# Remodelling a nanobody interface on a pyridoxamine 5'-phosphate oxidase N-terminal domain-containing protein

The target is the pyridoxamine 5'-phosphate oxidase N-terminal domain-containing protein from a Patescibacteria bacterium.

Target sequence: MNLSKQQQDTILRASSKALATYSDIHGLNVVPVSTINMVNHHVVLCNYFMNKTHENIVHDHHVALACWSDGCGIQMKGTAQYHESGDLFEHMREGVARIHPERTLRGIIVITVDHIFDISLPNGV

Starting nanobody, the first baseline: QVQLVESGGGVVQTGDSLMLSCTVSGHASYVQGVGWFRQTPRKQREFVAAINLVIDRVIYGNSVKGRFTVSRDNAKNMVYLRMNSLKPEDTAVYFCAVVFVDVKIIPNEEHYLYWGQGTQVTVSS

The two are predicted to dock like this:
Amino acid sequence: MNLSKQQQDTILRASSKALATYSDIHGLNVVPVSTINMVNHHVVLCNYFMNKTHENIVHDHHVALACWSDGCGIQMKGTAQYHESGDLFEHMREGVARIHPERTLRGIIVITVDHIFDISLPNGV
Amino acid sequence: QVQLVESGGGVVQTGDSLMLSCTVSGHASYVQGVGWFRQTPRKQREFVAAINLVIDRVIYGNSVKGRFTVSRDNAKNMVYLRMNSLKPEDTAVYFCAVVFVDVKIIPNEEHYLYWGQGTQVTVSS
């Protein structure tokens, strides 16, 4: 789906991000996410340290991603593809090496968003 | 591979305006941000401005704020630097460069992956 500029701004500026995955092998798994990009309305995440999350995605593409800061937030549900090669991966690997030289990009998670929900705190909480 | 070509440089008078263009080709949709830098022969490269291509947010260096503006043409994969009220101190080679990961990073030249060849701007008294 196409994301609005406001939705993309909320995603890119979020201080907190968590990715939920599931498979019959590992069950539910939730991990924090640090690096997030937008490419053609797809959400792209970096895998630096993920194991169960990577394996869950390979066996079941369905994911949920929450992004939030200061009472503003967004939840996305969709499907993910995992890549360890290709032009996008290689460009991002080089970019990560400049910004985070202490990390290795193991792969990228490309999320096609099917549903989006506002999870911001209501007025007068 | 992403390629960058700057154009629009030239010789102008103090107080004139000039518009530089940066054409981004080869996987332009992967690019998260474009930065403008300038170099004189005897100084370190100076940050001029950068744009977050996902949400069109722009950051300006202090020496150009209020005089320079950044815009883009998404259909043509072009980013523009409009320079108004030019001064002899603006004389430099101007470069554009790209960021593939996390445009929240302070606009340090070391985070930019690919660079153009540069275009000369000369401002006469």

Every structure and every statement about binding here is computed, not measured. Residues are numbered sequentially along each chain as shown, not by an antibody scheme.

## CDR2 on the target's first helix

V54→W + D56→Y is predicted to have essentially no effect on binding. Both residues sit in CDR2. In the baseline, V54 rests on the target's Q8, L12 and M38, and W54 keeps all three contacts. D56 forms a salt bridge with the target's K5; Y56 replaces it with an H-bond to K5, packing against the same residue, and a backbone H-bond to R13. Elsewhere, the binder's R57 loses its salt bridge with the target's D9, and Y114 loses its H-bond to E94. The new contacts probably offset the lost ones. The baseline stays as it was.

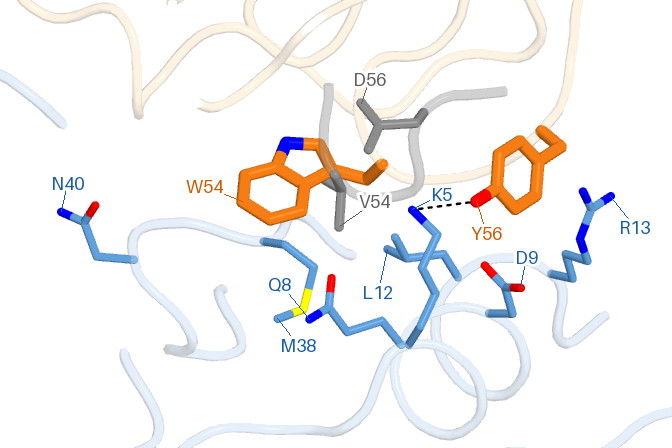
V54→W + D56→Y, with the old side chains in gray, the new ones in orange and target residues, including K5, Q8, L12 and M38, in blue. The close-ups each come from a single predicted structure, whose polar contacts are dashed; some don't hold up in repeat predictions, and the text doesn't count them.

## CDR1 and CDR3 around H91

Y30→R + F100→W in the binder: predicted to be a much poorer binder than the baseline. In CDR1, Y30 packs on the target's V39, D87 and L88, whereas R30 touches only H91. In CDR3, W100 keeps F100's packing on H91 and its backbone H-bond to N37, and adds further H-bonds to H91. Nearby, the binder's H27 loses its H-bond and packing on D87. A likely reason is that a charged arginine is a poor substitute for an aromatic ring beside V39 and L88, though the pair doesn't separate the two changes. Neither is kept.

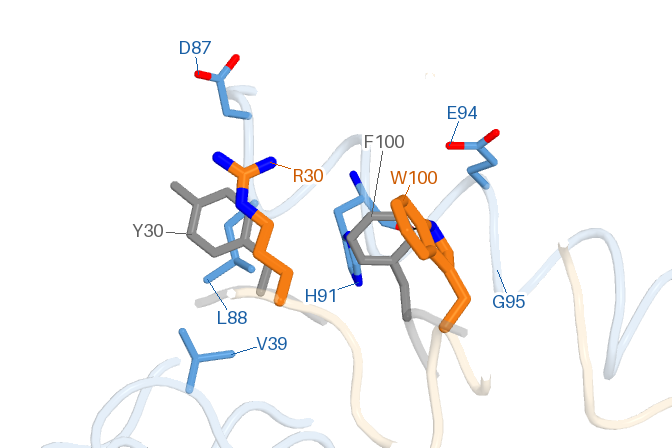
Y30→R + F100→W, drawn with target residues V39, D87, L88, H91, E94 and G95.

Here's what I105→V + Y112→N is predicted to do to this binder: it lowers affinity by a wide margin. Both positions are in CDR3. I105 has no lasting contact with the target, and neither does V105. Y112 only grazes the target's R98, while N112 gains a backbone H-bond to it. The losses lie elsewhere: Y30 leaves V39, Q32 drops its side-chain H-bond to the backbone of M38, and F100 gives up its backbone H-bond to N37. The contacts at the changed positions don't explain the result, and the pair doesn't show which change matters. The baseline is unchanged.

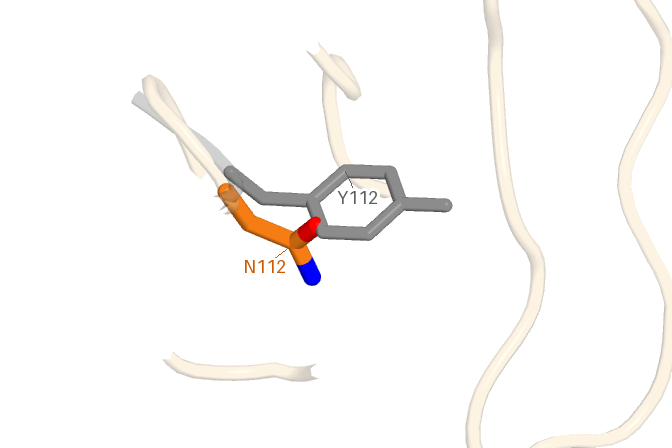
Y112→N, with no target residue close enough to be drawn.

The F100→P + K104→E variant's affinity for the target is estimated to be close to that of the baseline. P100 retains the backbone H-bond to the target's N37 and adds one to H91, but exchanges F100's packing on H91 for packing on G95. K104, also in CDR3, lies loosely near L12; E104 lies just as loosely near R13. The binder's V101 loses V96 and its Y114 loses H91, while Y30 gains contact with H91. Proline's smaller side chain seems to be tolerated here because the backbone still holds this edge of the target. The changes are not carried forward.

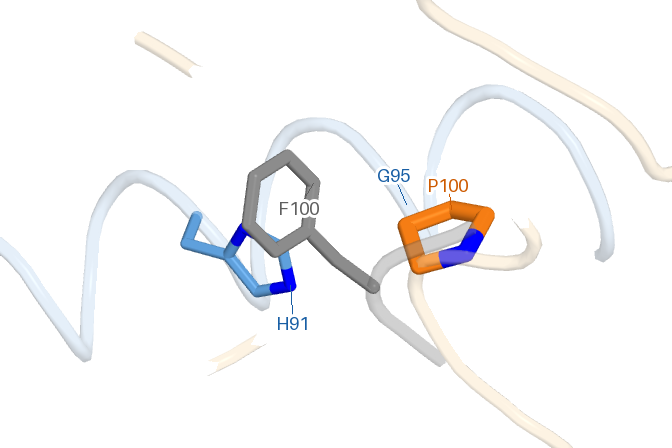
F100→P, drawn with target residues H91 and G95.

Variant Y30→W + Y112→F, modelled against the target: no appreciable change in predicted affinity. W30 stays on the target's D87 and L88, trading V39 for H91. F112 forms a backbone H-bond to R98, which Y112 merely brushed. The binder's V103 also reaches I99, but H27 loses its contacts with D87, and R57 loses its salt bridge with D9. The likely reason for the level result is that tryptophan, like tyrosine, offers a large aromatic surface at position 30. The baseline remains in place.

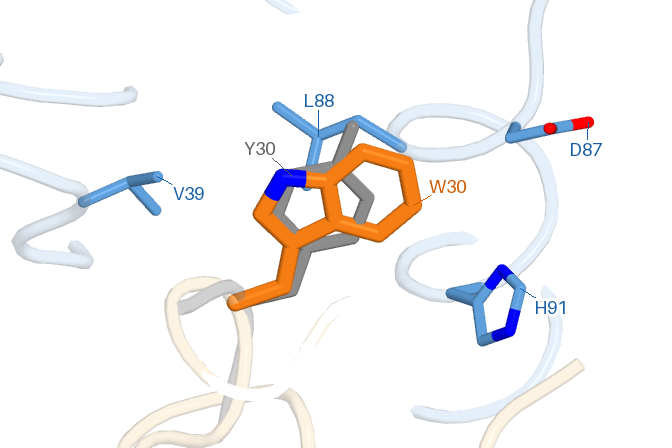
Y30→W, drawn with target residues V39, D87, L88 and H91.

## The end of CDR3 beside E94 and R98

In silico, the N52→D + Y114→F variant's affinity is on par with the baseline's. N52, in CDR2, comes only loosely near the target's L12, and D52 makes no lasting contact. At the end of CDR3, Y114 packs on H91 and H-bonds to E94. F114 has no hydroxyl, so that H-bond goes, and only a loose approach to E94 remains. Meanwhile the binder's H27 and Y30 both move onto H91, and I55 reaches K5. These new contacts may make up for what Y114 gave. Neither change is retained.

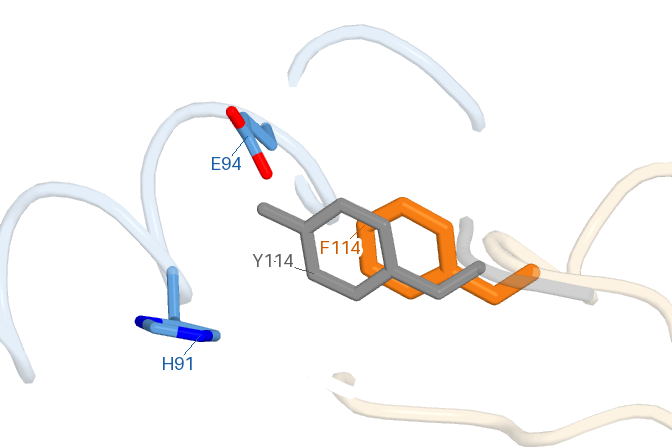
Y114→F, drawn with target residues H91 and E94.

F100→P + L113→T is predicted to weaken binding severely. The baseline's F100 packs on the target's H91 and has a backbone H-bond to N37; L113 packs on E94 and R98. For this variant the model gives no reliable placement on the target, so its new contacts can't be read. P100 held level when paired with K104→E, which casts suspicion on L113→T, perhaps because threonine is smaller and more polar than leucine. The pair alone can't prove it. The baseline stands.

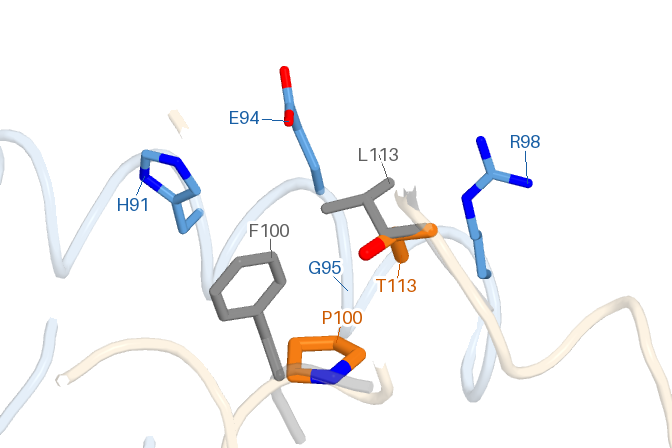
F100→P + L113→T, laid onto the earlier design's pose and drawn with target residues H91, E94, G95 and R98.

## The CDR3 stretch from N37 to I99

V101→I + D102→Y in the binder: predicted to be a better binder than the baseline. V101 packs on the target's M92, G95, V96 and I99; I101 keeps all four and adds T35. D102 offers only a backbone H-bond to N37, which Y102 preserves while also packing on L12. Around them, the binder's H27 gains H91, V103 gains I99, and Y112 gains a backbone H-bond to R98. The larger nonpolar surface is a plausible reason, but the two changes aren't separated. Both are carried forward, so the new baseline has I101 and Y102.

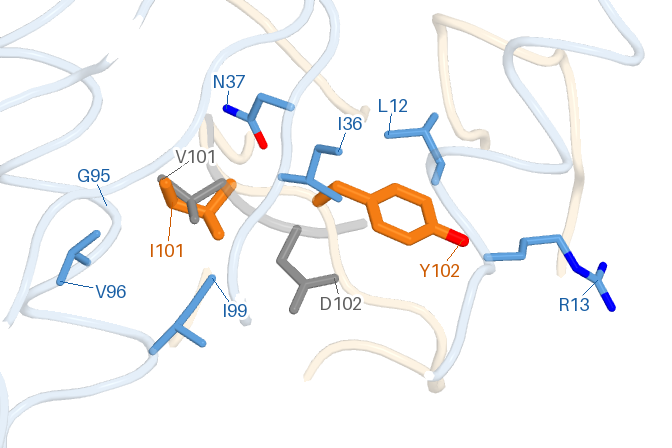
V101→I + D102→Y, drawn with target residues including L12, N37, G95, V96 and I99.

Here's what F100→P + H111→Y is predicted to do to this binder: it raises affinity. P100 keeps the backbone H-bond to the target's N37, adds one to H91, and packs on G95 and I99 where F100 packed on H91. H111 sits on I99 near the end of CDR3, and Y111 stays there. The binder's H27 loses its packing on H91, while Y30 gains a backbone H-bond to it. The added contact with nonpolar I99 may help, though credit can't be divided between the changes. Both join the baseline, alongside I101 and Y102.

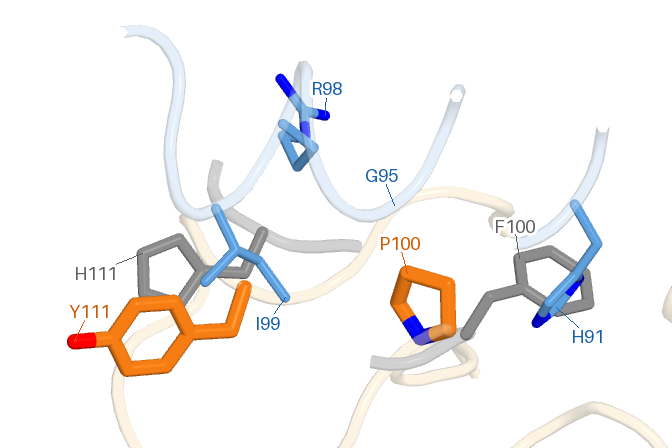
F100→P + H111→Y, drawn with target residues H91, G95, R98 and I99.

The V103→T + L113→T variant's affinity for the target is estimated to be far lower than that of the baseline. V103 packs on the target's I99, but T103 only skims it. L113 packs on E94 and R98; T113 keeps R98 alone. The binder's P100 shifts from I99 to H91, and Y112 loses its backbone H-bond to R98. Threonine is more polar than valine or leucine, which probably suits these packing positions less well. How much each change contributes is unresolved, and the baseline keeps V103 and L113.

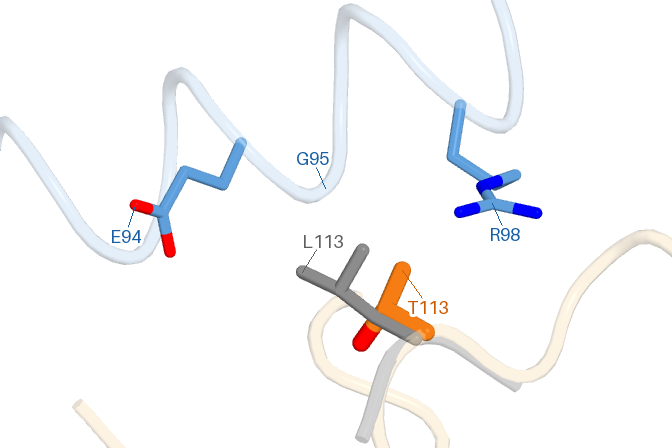
L113→T, drawn with target residues E94, G95 and R98.

## R57 in CDR2 and position 100 in CDR3

Variant R57→S + P100→H, modelled against the target: a predicted gain in affinity. R57 makes a salt bridge with the target's D9 but also lies close to R13, which carries the same charge. S57 has no lasting contact with either. H100 keeps P100's backbone H-bonds to N37 and H91 and its packing on G95, swapping I99 for H91. The binder's Y112 loses its backbone H-bond to R98. Relief from the repulsion between R57 and R13 may contribute, but the pair doesn't isolate it. S57 and H100 enter the baseline, which retains I101, Y102 and Y111.

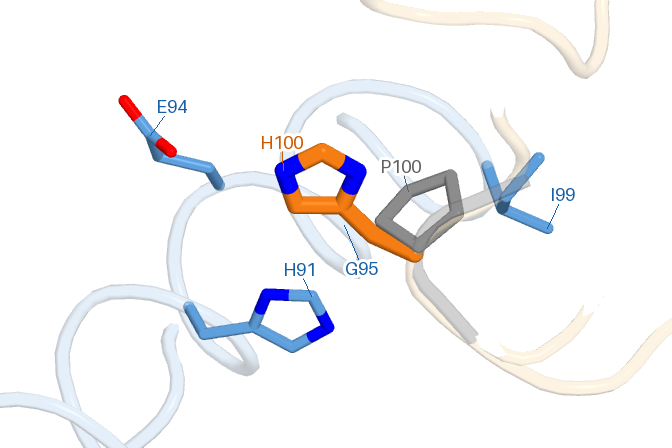
P100→H, drawn with target residues H91, E94, G95 and I99.

## V103 and K104 between I99 and R13

In silico, the affinity of the V103→T + K104→R variant declines steeply relative to the baseline. V103 packs on the target's I99, and K104 lies against R13. Neither T103 nor R104 keeps a lasting contact. A more polar side chain at 103 is a reasonable suspect, since V103 faces a nonpolar isoleucine, but K104→R could also contribute. The baseline keeps V103 and K104.

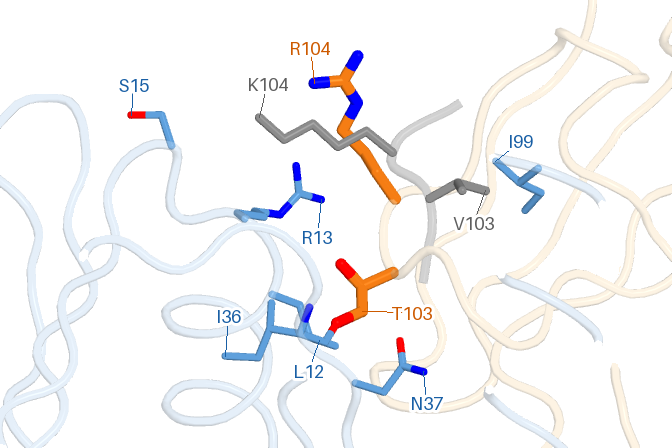
V103→T + K104→R, drawn with target residues including L12, R13, I36, N37 and I99.

## Position 100 and its CDR3 neighbors

H100→N + Y112→W is predicted to weaken binding greatly. H100 has backbone H-bonds to the target's N37 and H91 and packs on H91 and G95. N100 retains only the H-bond to N37. W112 gains a backbone H-bond to R98, which Y112 only approaches. The binder's Y30 also loses its backbone H-bond to H91, and H27 loses its H-bond to D87 while packing on H91. Asparagine has no aromatic ring to lay on H91, which may be part of the reason; the role of W112 remains open. Neither change is adopted.

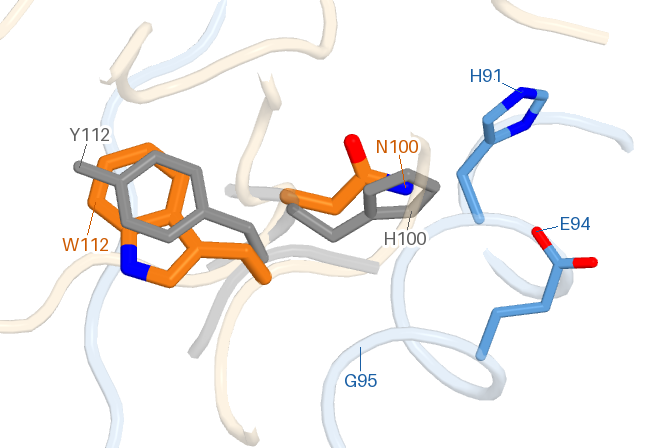
H100→N + Y112→W, drawn with target residues H91, E94 and G95.

H100→P + L113→T in the binder: predicted to be a poorer binder than the baseline. P100 keeps both backbone H-bonds, to the target's N37 and H91, and the packing on G95, but no longer packs on H91. T113 holds on to R98 and loses E94. The smaller threonine probably covers less of this helix than leucine does, although the loss of the histidine may matter too. The baseline keeps H100 and L113.

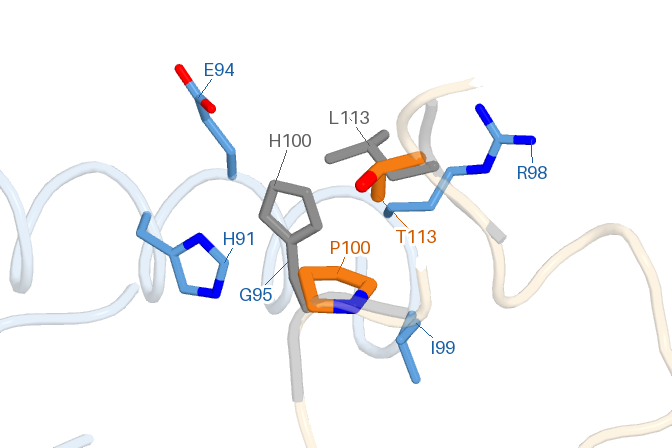
H100→P + L113→T, drawn with target residues H91, E94, G95, R98 and I99.

## I55 and K104 beside the first helix

Here's what I55→V + K104→R is predicted to do to this binder: it leaves affinity about the same. I55, in CDR2, packs on the target's Q8 and D9, and V55 does likewise. In CDR3, K104 packs on R13, whereas R104 simply sits near that like charge. Valine is only slightly smaller than isoleucine and just as nonpolar, which probably explains why position 55 tolerates it. The baseline is not altered.

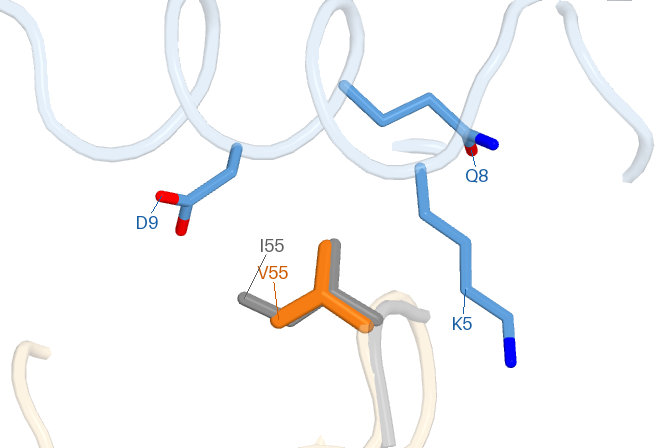
I55→V, drawn with target residues K5, Q8 and D9.

## Y30 and Y102, two tyrosines on the target

The Y30→S + Y102→G variant's affinity for the target is estimated to be far lower than that of the baseline. Y30 packs on the target's V39, D87, L88 and H91 and has a backbone H-bond to H91. Y102 packs on L12 and has a backbone H-bond to N37. The model finds no dependable placement for the variant, so no replacement contacts can be described. Removing two aromatic side chains at once probably costs much of the packing, but the share of each is unknown. Both tyrosines stay.

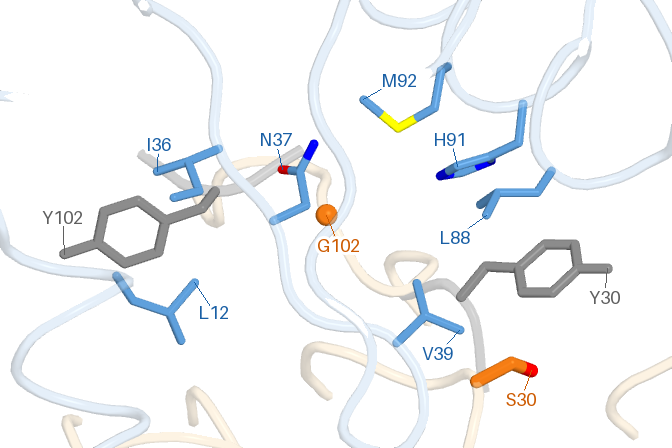
Y30→S + Y102→G, drawn with target residues including L12, N37, V39, L88 and H91.

## The final interface

The overall best design carries R57→S, F100→H, V101→I, D102→Y and H111→Y, and is predicted to bind far better than the starting nanobody.

Final sequence: QVQLVESGGGVVQTGDSLMLSCTVSGHASYVQGVGWFRQTPRKQREFVAAINLVIDSVIYGNSVKGRFTVSRDNAKNMVYLRMNSLKPEDTAVYFCAVVHIYVKIIPNEEYYLYWGQGTQVTVSS

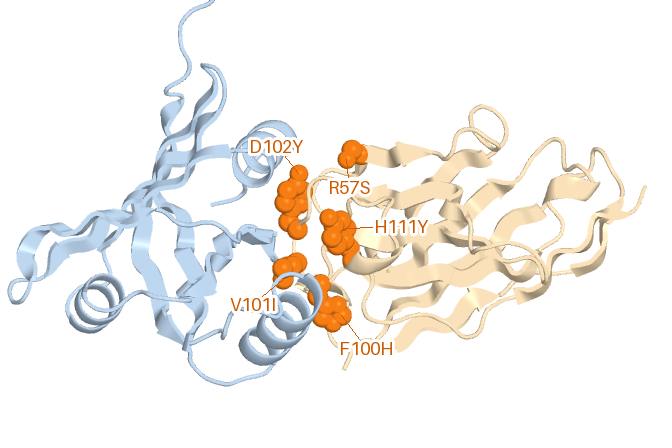
The whole final complex, with the target in pale blue, the binder in pale orange and the side chains that differ from the start as orange spheres.

## What this target wants from a binder

The predictions favor a CDR3 that lays nonpolar and aromatic side chains along the target's 87–99 helix. I101 covers M92, G95, V96 and I99, V103 and Y111 also meet I99, and L113 spans E94 and R98. Threonine is best avoided at 113, where all three pairs containing it do worse, and probably at 103, where both pairs do. K104→R accompanies one of those losses at 103 but is tolerated beside I55→V.

Position 30 appears to need a large aromatic side chain over D87 and L88. Tyrosine and tryptophan both serve, while arginine and serine appear only in much weaker pairs. Tyrosine at 102 adds contact with L12; it arrived together with I101, so its own share is uncertain.

Position 100 is less clear-cut. Its backbone H-bond to N37 persists with several side chains. Histidine is in the best design and proline is workable, but asparagine appears in a much weaker pair. Position 112 is also unsettled: phenylalanine holds level, while asparagine and tryptophan each come with large losses.

On the target's first helix, CDR2 has more freedom. V54 and I55 supply nonpolar contact, and D56 pairs with K5, yet the substitutions tried at these positions hold level. The salt bridge from R57 to D9 seems dispensable, and a positive charge there also sits close to R13. For a new binder, the predictions favor securing the nonpolar and aromatic contacts of CDR3 and Y30 first, then adjusting charges around the first helix.